Point mutations in a minibinder against a Nitrospinota rubrerythrin-domain protein

Target, a rubrerythrin diiron-binding domain-containing protein from Nitrospinota (possibly one domain of it): MAEPKTALNSFQCIDALEVSLTIEKQGLIFYDKATKTASDPRVRAIFSRLADEEKEHIQSLQNKARFLQPVLAKKSFSRASKVENFIKNELEGKVFPDSGEVKSDLEALNIGIEAEQRSIELLSRLIDDEKKMDVRAIFSHLLAEERKHLLMLEELKQTLKKG

Starting binder, 78 residues: SEEKRKLKAEQLRQVAKFSERSKKRIKKVRKYYERQAEKAPSEEEREEIKKEGREALKAKRKETKEMLRLQYAEVAKV

Here is the predicted structure of the unmutated complex.
Amino acid sequence: MAEPKTALNSFQCIDALEVSLTIEKQGLIFYDKATKTASDPRVRAIFSRLADEEKEHIQSLQNKARFLQPVLAKKSFSRASKVENFIKNELEGKVFPDSGEVKSDLEALNIGIEAEQRSIELLSRLIDDEKKMDVRAIFSHLLAEERKHLLMLEELKQTLKKG
Amino acid sequence: SEEKRKLKAEQLRQVAKFSERSKKRIKKVRKYYERQAEKAPSEEEREEIKKEGREALKAKRKETKEMLRLQYAEVAKV
């Protein structure tokens, strides 16, 4: 008997790239703004590094999207609708918050930590439901990067609270 | 275990299919640029088209290699 899949089991590789790009772009907007408003040089340096990594990831994902999507490639209508609904309902404004005023470096760190945790949780669920290797590979790579980002932020937060 | 061996075999089959699709895609890109170069009205335009083709093929091979690397990393987790 075929194993039942969630509403997300129809992801194509191009859809995984779009989801991943949406997450990375939210992170870039947040970390770029956080860099500009950070007071502590150590906080500014970490946010700047994370923003740079998001830029590199976005470029890499865009290059893969160009590889997979010839000039006149078409998506199935039903999969485009599912991906659009997923992005709207699960991603936009939900992983990284819309730019609000951030009042302190500690608040910015907490927001980033919580956003990375949400990203990790979401990607873990997508991977658990996914059997297509190219889709799994894209999400797993992003998951590993988001886990690295979380560790960096948590370590910095701990450093700032010492002493 | 036998379930892990079956999972890994299925994953490797998918990676092989990805590789075959990528080879076909690269061949199509190569043929496209070859046809454009044959149509070029001047040697200067012909050489520019050949240069564009080399850059496009380099980019597609690079992205294929990276996608294969990522997929093999997933297989290794099993």

The site was largely helical and took in two stretches of the target, one around N63, K64 and F67 and the other from K131 to H141. In the starting design, binder helix 1 placed Q11 and Q14 against target M133, and Q14 also hydrogen-bonded to the target backbone. Binder helix 2 ran across both stretches through K60, E63, M67, L70, Q71 and E74, forming salt bridges from E63 to target K64 and from E74 to target R136.

All structures and outcomes described here are model predictions, and none has been tested by experiment. Each mutation was made in the current lead, the best design up to that point, and compared with it.

Trial 1. Introducing E74R into the binder sharply decreased its predicted affinity for the target. In helix 2, E74 had formed a salt bridge with target R136, hydrogen-bonded to S140 and lain against M133 and A137. The arginine variant could not be placed on the target with confidence. Reversing the charge presumably exchanged an attraction to R136 for a repulsion, and the starting design remained the lead.

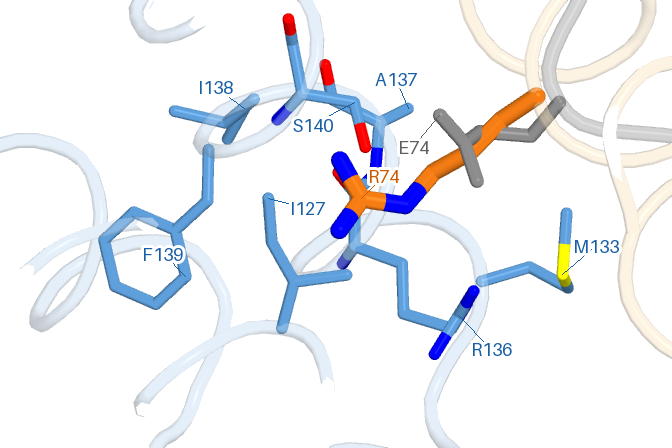
Binder mutation E74R overlaid on the lead's pose near target M133, R136, A137 and S140, with the old side chain in gray, the new one in orange and target residues in blue. In every panel, a dashed line is a polar contact in that particular model; only those that persist from model to model count as bonds in the text.

Trial 2. Once E66V was in the sequence, predicted affinity was lower. Binder E66, in helix 2, only grazed target K64, and valine did the same, so the contacts did not explain the loss. Valine is uncharged and favors helices less than glutamate does, which may have weakened either a longer-range attraction to K64 or the helix itself. The mutation was not kept.

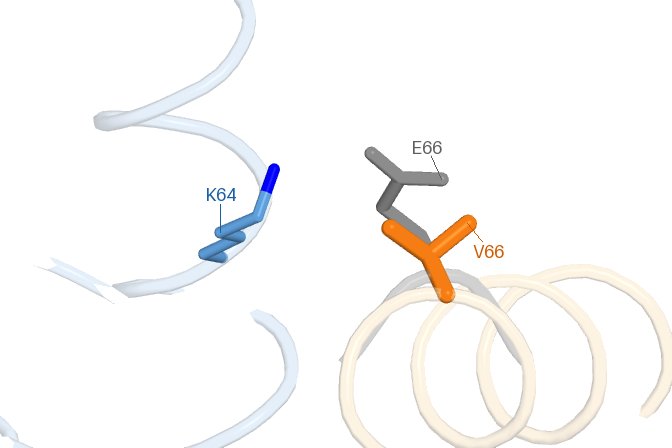
Binder mutation E66V beside target K64.

Trial 3. The predicted effect of R25F on binding, judged against the current lead, was a large reduction. Binder R25, in helix 1, had made only glancing contact with target F67 and L68. Although these hydrophobic neighbors might seem to suit phenylalanine, the variant had no reliable binding pose and was discarded. So little contact could not readily account for so large a loss, though a rigid ring may have fitted poorly where a flexible chain had been.

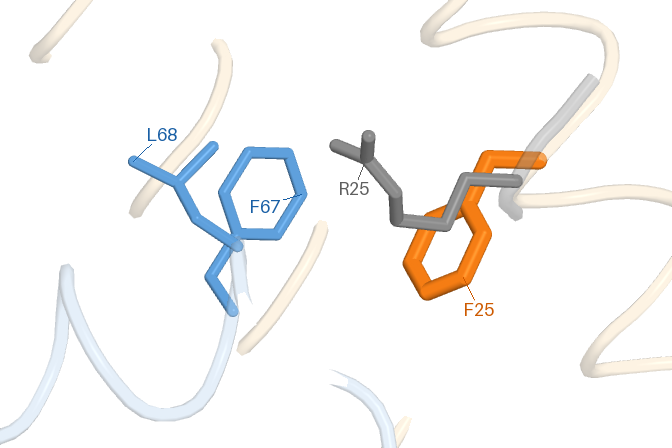
Binder mutation R25F overlaid on the lead's pose near target F67 and L68.

Trial 4. Introducing M67Q greatly decreased the binder's predicted affinity. M67 lay in the middle of the binding face of helix 2, resting against target K64, D134 and I138 and thus linking the two stretches of the site. With glutamine, no dependable complex was obtained. The two side chains are of similar size, which suggested that the cost came from putting a polar amide where nonpolar contact with I138 and the aliphatic part of K64 was favored. Methionine was retained.

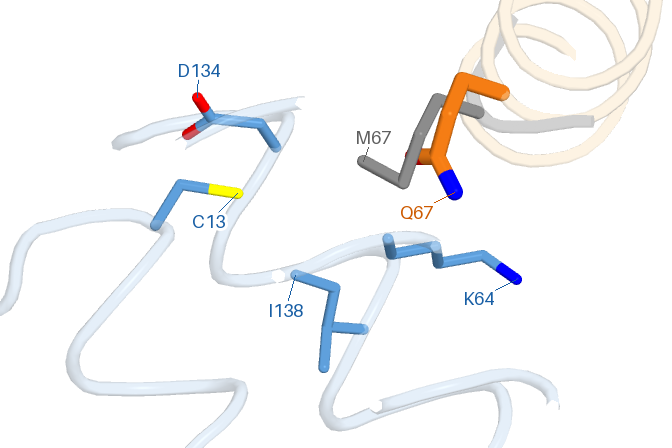
Binder mutation M67Q overlaid on the lead's pose among target C13, K64, D134 and I138.

Trial 5. With E74L in the sequence, affinity was predicted to be much lower. Leucine could in principle have kept some nonpolar contact with target M133 and A137, but it could form neither the salt bridge to R136 nor the hydrogen bond to S140, and the variant's placement was uncertain. Since leucine adds no positive charge, repulsion could not be the whole explanation at this position, and the carboxylate itself appeared to matter. The lead was unchanged.

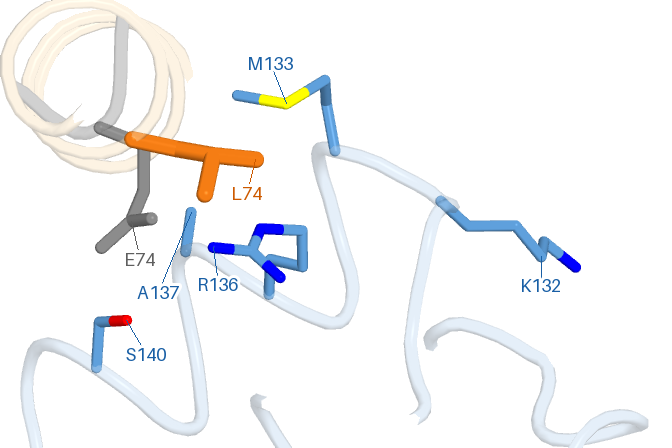
Binder mutation E74L overlaid on the lead's pose near target M133, R136, A137 and S140.

Trial 6. Against the current lead, the computed effect of Q11R on binding was an improvement. In helix 1, Q11 had contacted target M133 alone, whereas arginine kept that contact and also reached R136. This brought like charges close together, so the contacts did not fully explain the gain. A long, flexible side chain may have been able to lie along both residues while leaving its charged tip in solvent. The Q11R variant became the lead.

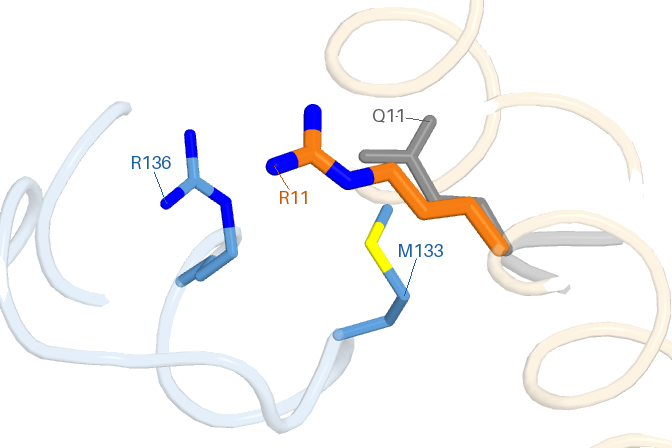
Binder mutation Q11R next to target M133 and R136.

Trial 7. Introducing T64H into the binder decreased its predicted affinity. T64, in helix 2, had only brushed target L68, while histidine settled against F67. Elsewhere, binder F18 gained contact with target D134 and binder M67 lost it. The larger ring may have shifted the helices on the target, disturbing the fit of M67 by more than the new contacts could repay. The mutation was dropped.

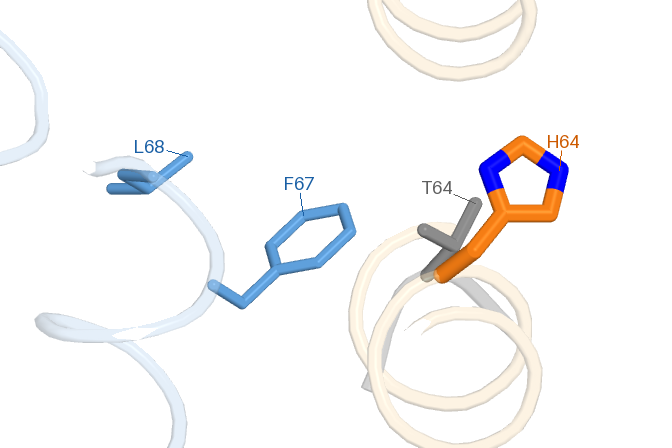
Binder mutation T64H near target F67 and L68.

Trial 8. Once R13A was in the sequence, predicted affinity was higher. Neither arginine nor alanine at this helix 1 position made persistent contact with the target, so the interface offered no direct explanation. Alanine strongly favors helices and may have steadied the segment carrying binder R11 and Q14, or the removal of a positive charge may have helped. The mutation was carried forward, giving a lead with both Q11R and R13A.

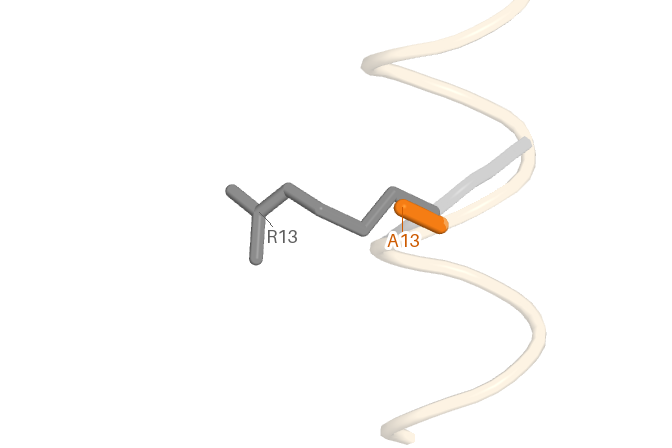
Binder mutation R13A, with no target residue close enough to be drawn.

Trial 9. The predicted effect of Q14A, relative to the current lead, was a large reduction in binding. From helix 1, Q14 had hydrogen-bonded to the backbone of target K131 and M133, where a loop leads into a helix, and had also lain against M133. Alanine still touched M133, and binder F18 gained contact with target D134, but the hydrogen bonds were gone. Their loss was the likeliest cause, and glutamine was retained.

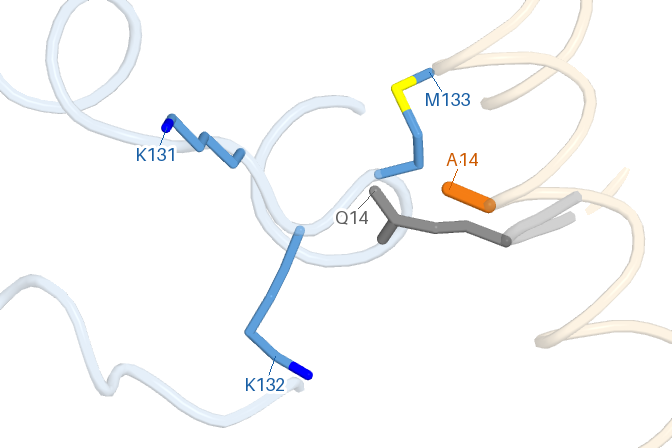
Binder mutation Q14A beside target K131, K132 and M133.

Trial 10. Introducing E63K sharply decreased the predicted affinity for the target. In the current lead, binder E63 in helix 2 rested against target N63, K64, F67 and L68 and formed a salt bridge with K64. The lysine variant yielded no trustworthy pose and was set aside. As with E74R, a positive side chain had replaced the acidic partner of a basic target residue, probably turning attraction into repulsion.

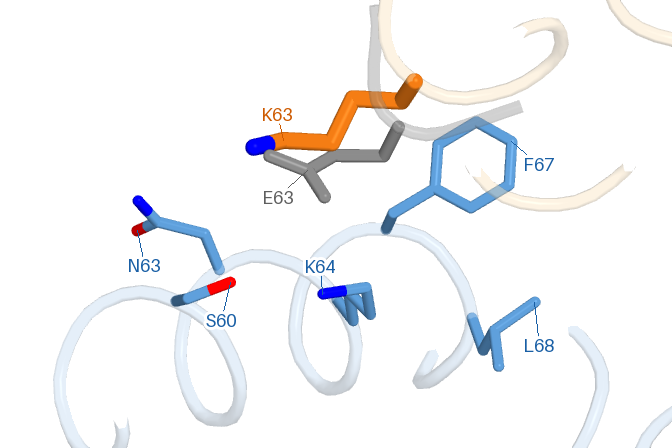
Binder mutation E63K among target S60, N63, K64, F67 and L68.

Trial 11. Once E66V was in the sequence, this time alongside Q11R and R13A, predicted affinity was much lower. Binder E66 again had only marginal contact with target K64, yet the valine variant could no longer be positioned with confidence. The direction matched trial 2, but the loss was larger. The contacts again gave no explanation, leaving charge and helix stability as possibilities, and the lead was unchanged.

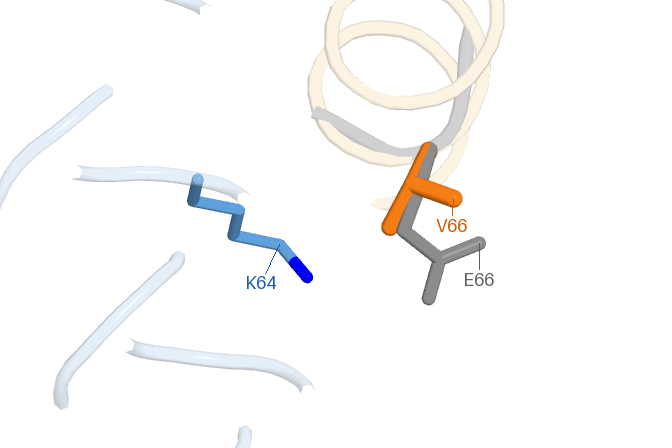
Binder mutation E66V overlaid on the lead's pose beside target K64.

Trial 12. Judged against the current lead, the modelled effect of R11W on binding was a large reduction. Tryptophan contacted target M133 and R136, as arginine had, and removed the pairing of like charges, while binder E63 lost its contact with target L68. Touching M133 and R136 was therefore not enough to explain the benefit of arginine. The bulky, rigid indole may have tilted the binder, with consequences at the other end of the site. Arginine was retained.

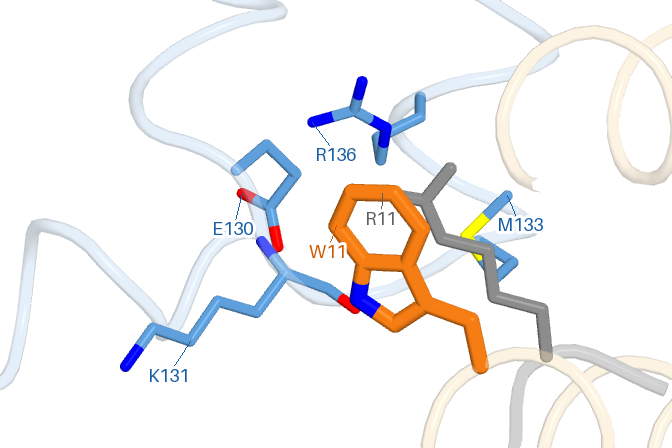
Binder mutation R11W near target E130, K131, M133 and R136.

Trial 13. Introducing E74P into the binder greatly decreased its predicted affinity. In the current lead, E74 still paired with target R136, hydrogen-bonded to S140 and touched M133. The proline variant had no well-defined pose and was not kept. Proline lacks a backbone NH and may have distorted the end of helix 2, but it also shared with arginine and leucine the absence of a carboxylate, the simplest explanation for all three results.

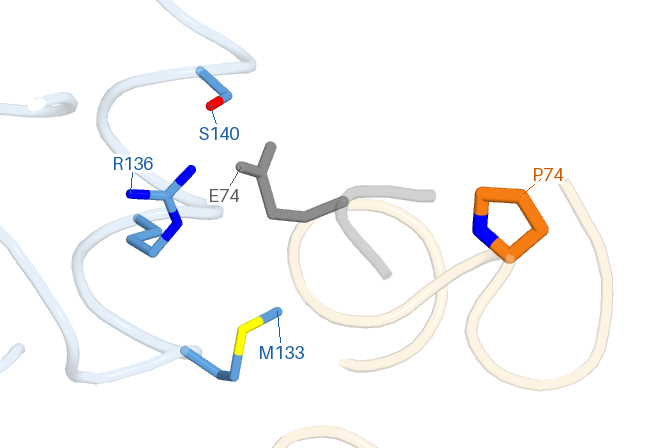
Binder mutation E74P overlaid on the lead's pose near target M133, R136 and S140.

Trial 14. With Q14K in the sequence, affinity was expected to be much lower. The glutamine's hydrogen bonds to the backbone of target K131 and M133 gave way to a complex that could not be modelled reliably. An amide can both donate and accept hydrogen bonds, whereas lysine only donates and would bring a positive charge near target K131 and K132. Together with Q14A, this pointed to a need for the amide's particular bonding pattern. The mutation was discarded.

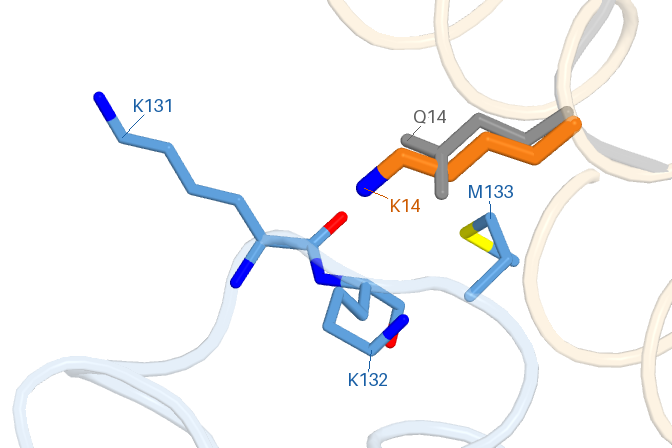
Binder mutation Q14K overlaid on the lead's pose beside target K131, K132 and M133.

Trial 15. The predicted effect of R25L on binding, judged against the current lead, was essentially neutral. In this lead, unlike the starting design, binder R25 hydrogen-bonded to the backbone of target Q69 and lay against P70 and V71 in the same loop. Leucine kept only the V71 contact. However, binder R21 now touched V71 and hydrogen-bonded to its backbone, and binder K60 came to rest against target F67, which may have offset the loss. The lead was unchanged.

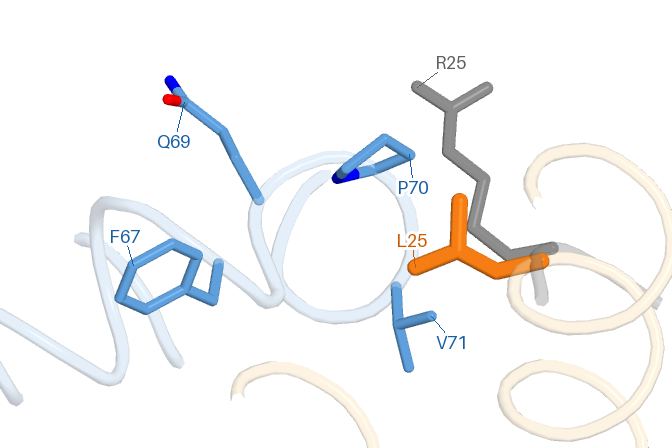
Binder mutation R25L near target F67, Q69, P70 and V71.

The best design overall was the lead from trial 8, carrying Q11R and R13A. It was predicted to bind far better than the starting design, and its interface was modelled with confidence.

Final binder: SEEKRKLKAERLAQVAKFSERSKKRIKKVRKYYERQAEKAPSEEEREEIKKEGREALKAKRKETKEMLRLQYAEVAKV

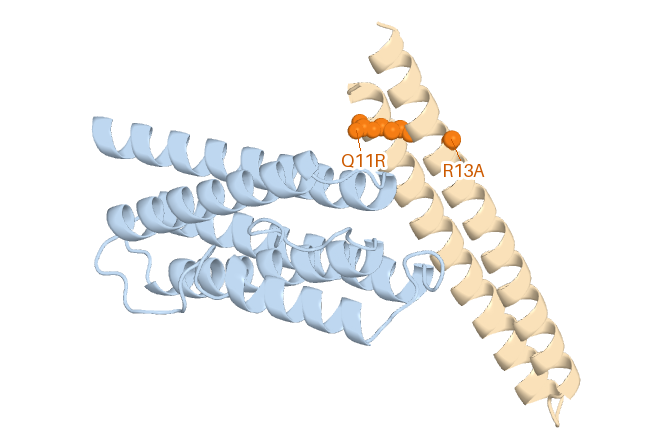
The final complex, with the target in pale blue, the binder in pale orange and the side chains that differ from the start as orange spheres.

For this target, the predictions favored a binder with an acidic residue facing each of two basic ones: binder E63 at target K64, and binder E74 at target R136 and S140. Between them, they favored a flexible nonpolar side chain, M67, against target K64, L68, D134 and I138. On helix 1 they favored glutamine at position 14 to engage the backbone of target K131 and M133, arginine at 11 to lie along M133 and R136, and alanine at 13, away from the interface. Binder F18, A59, K60, L70 and Q71 also contacted the target, but their preferences were not probed.

The predictions disfavored reversing the charge at binder position 63, removing the carboxylate at 74, making 67 polar, and replacing the amide at 14 with alanine or lysine. They also disfavored aromatic rings at 11, 25 and 64, and valine at 66 despite its minimal contact. Position 25, which faced the target's Q69 to V71 loop in the final design, accepted arginine or leucine about equally.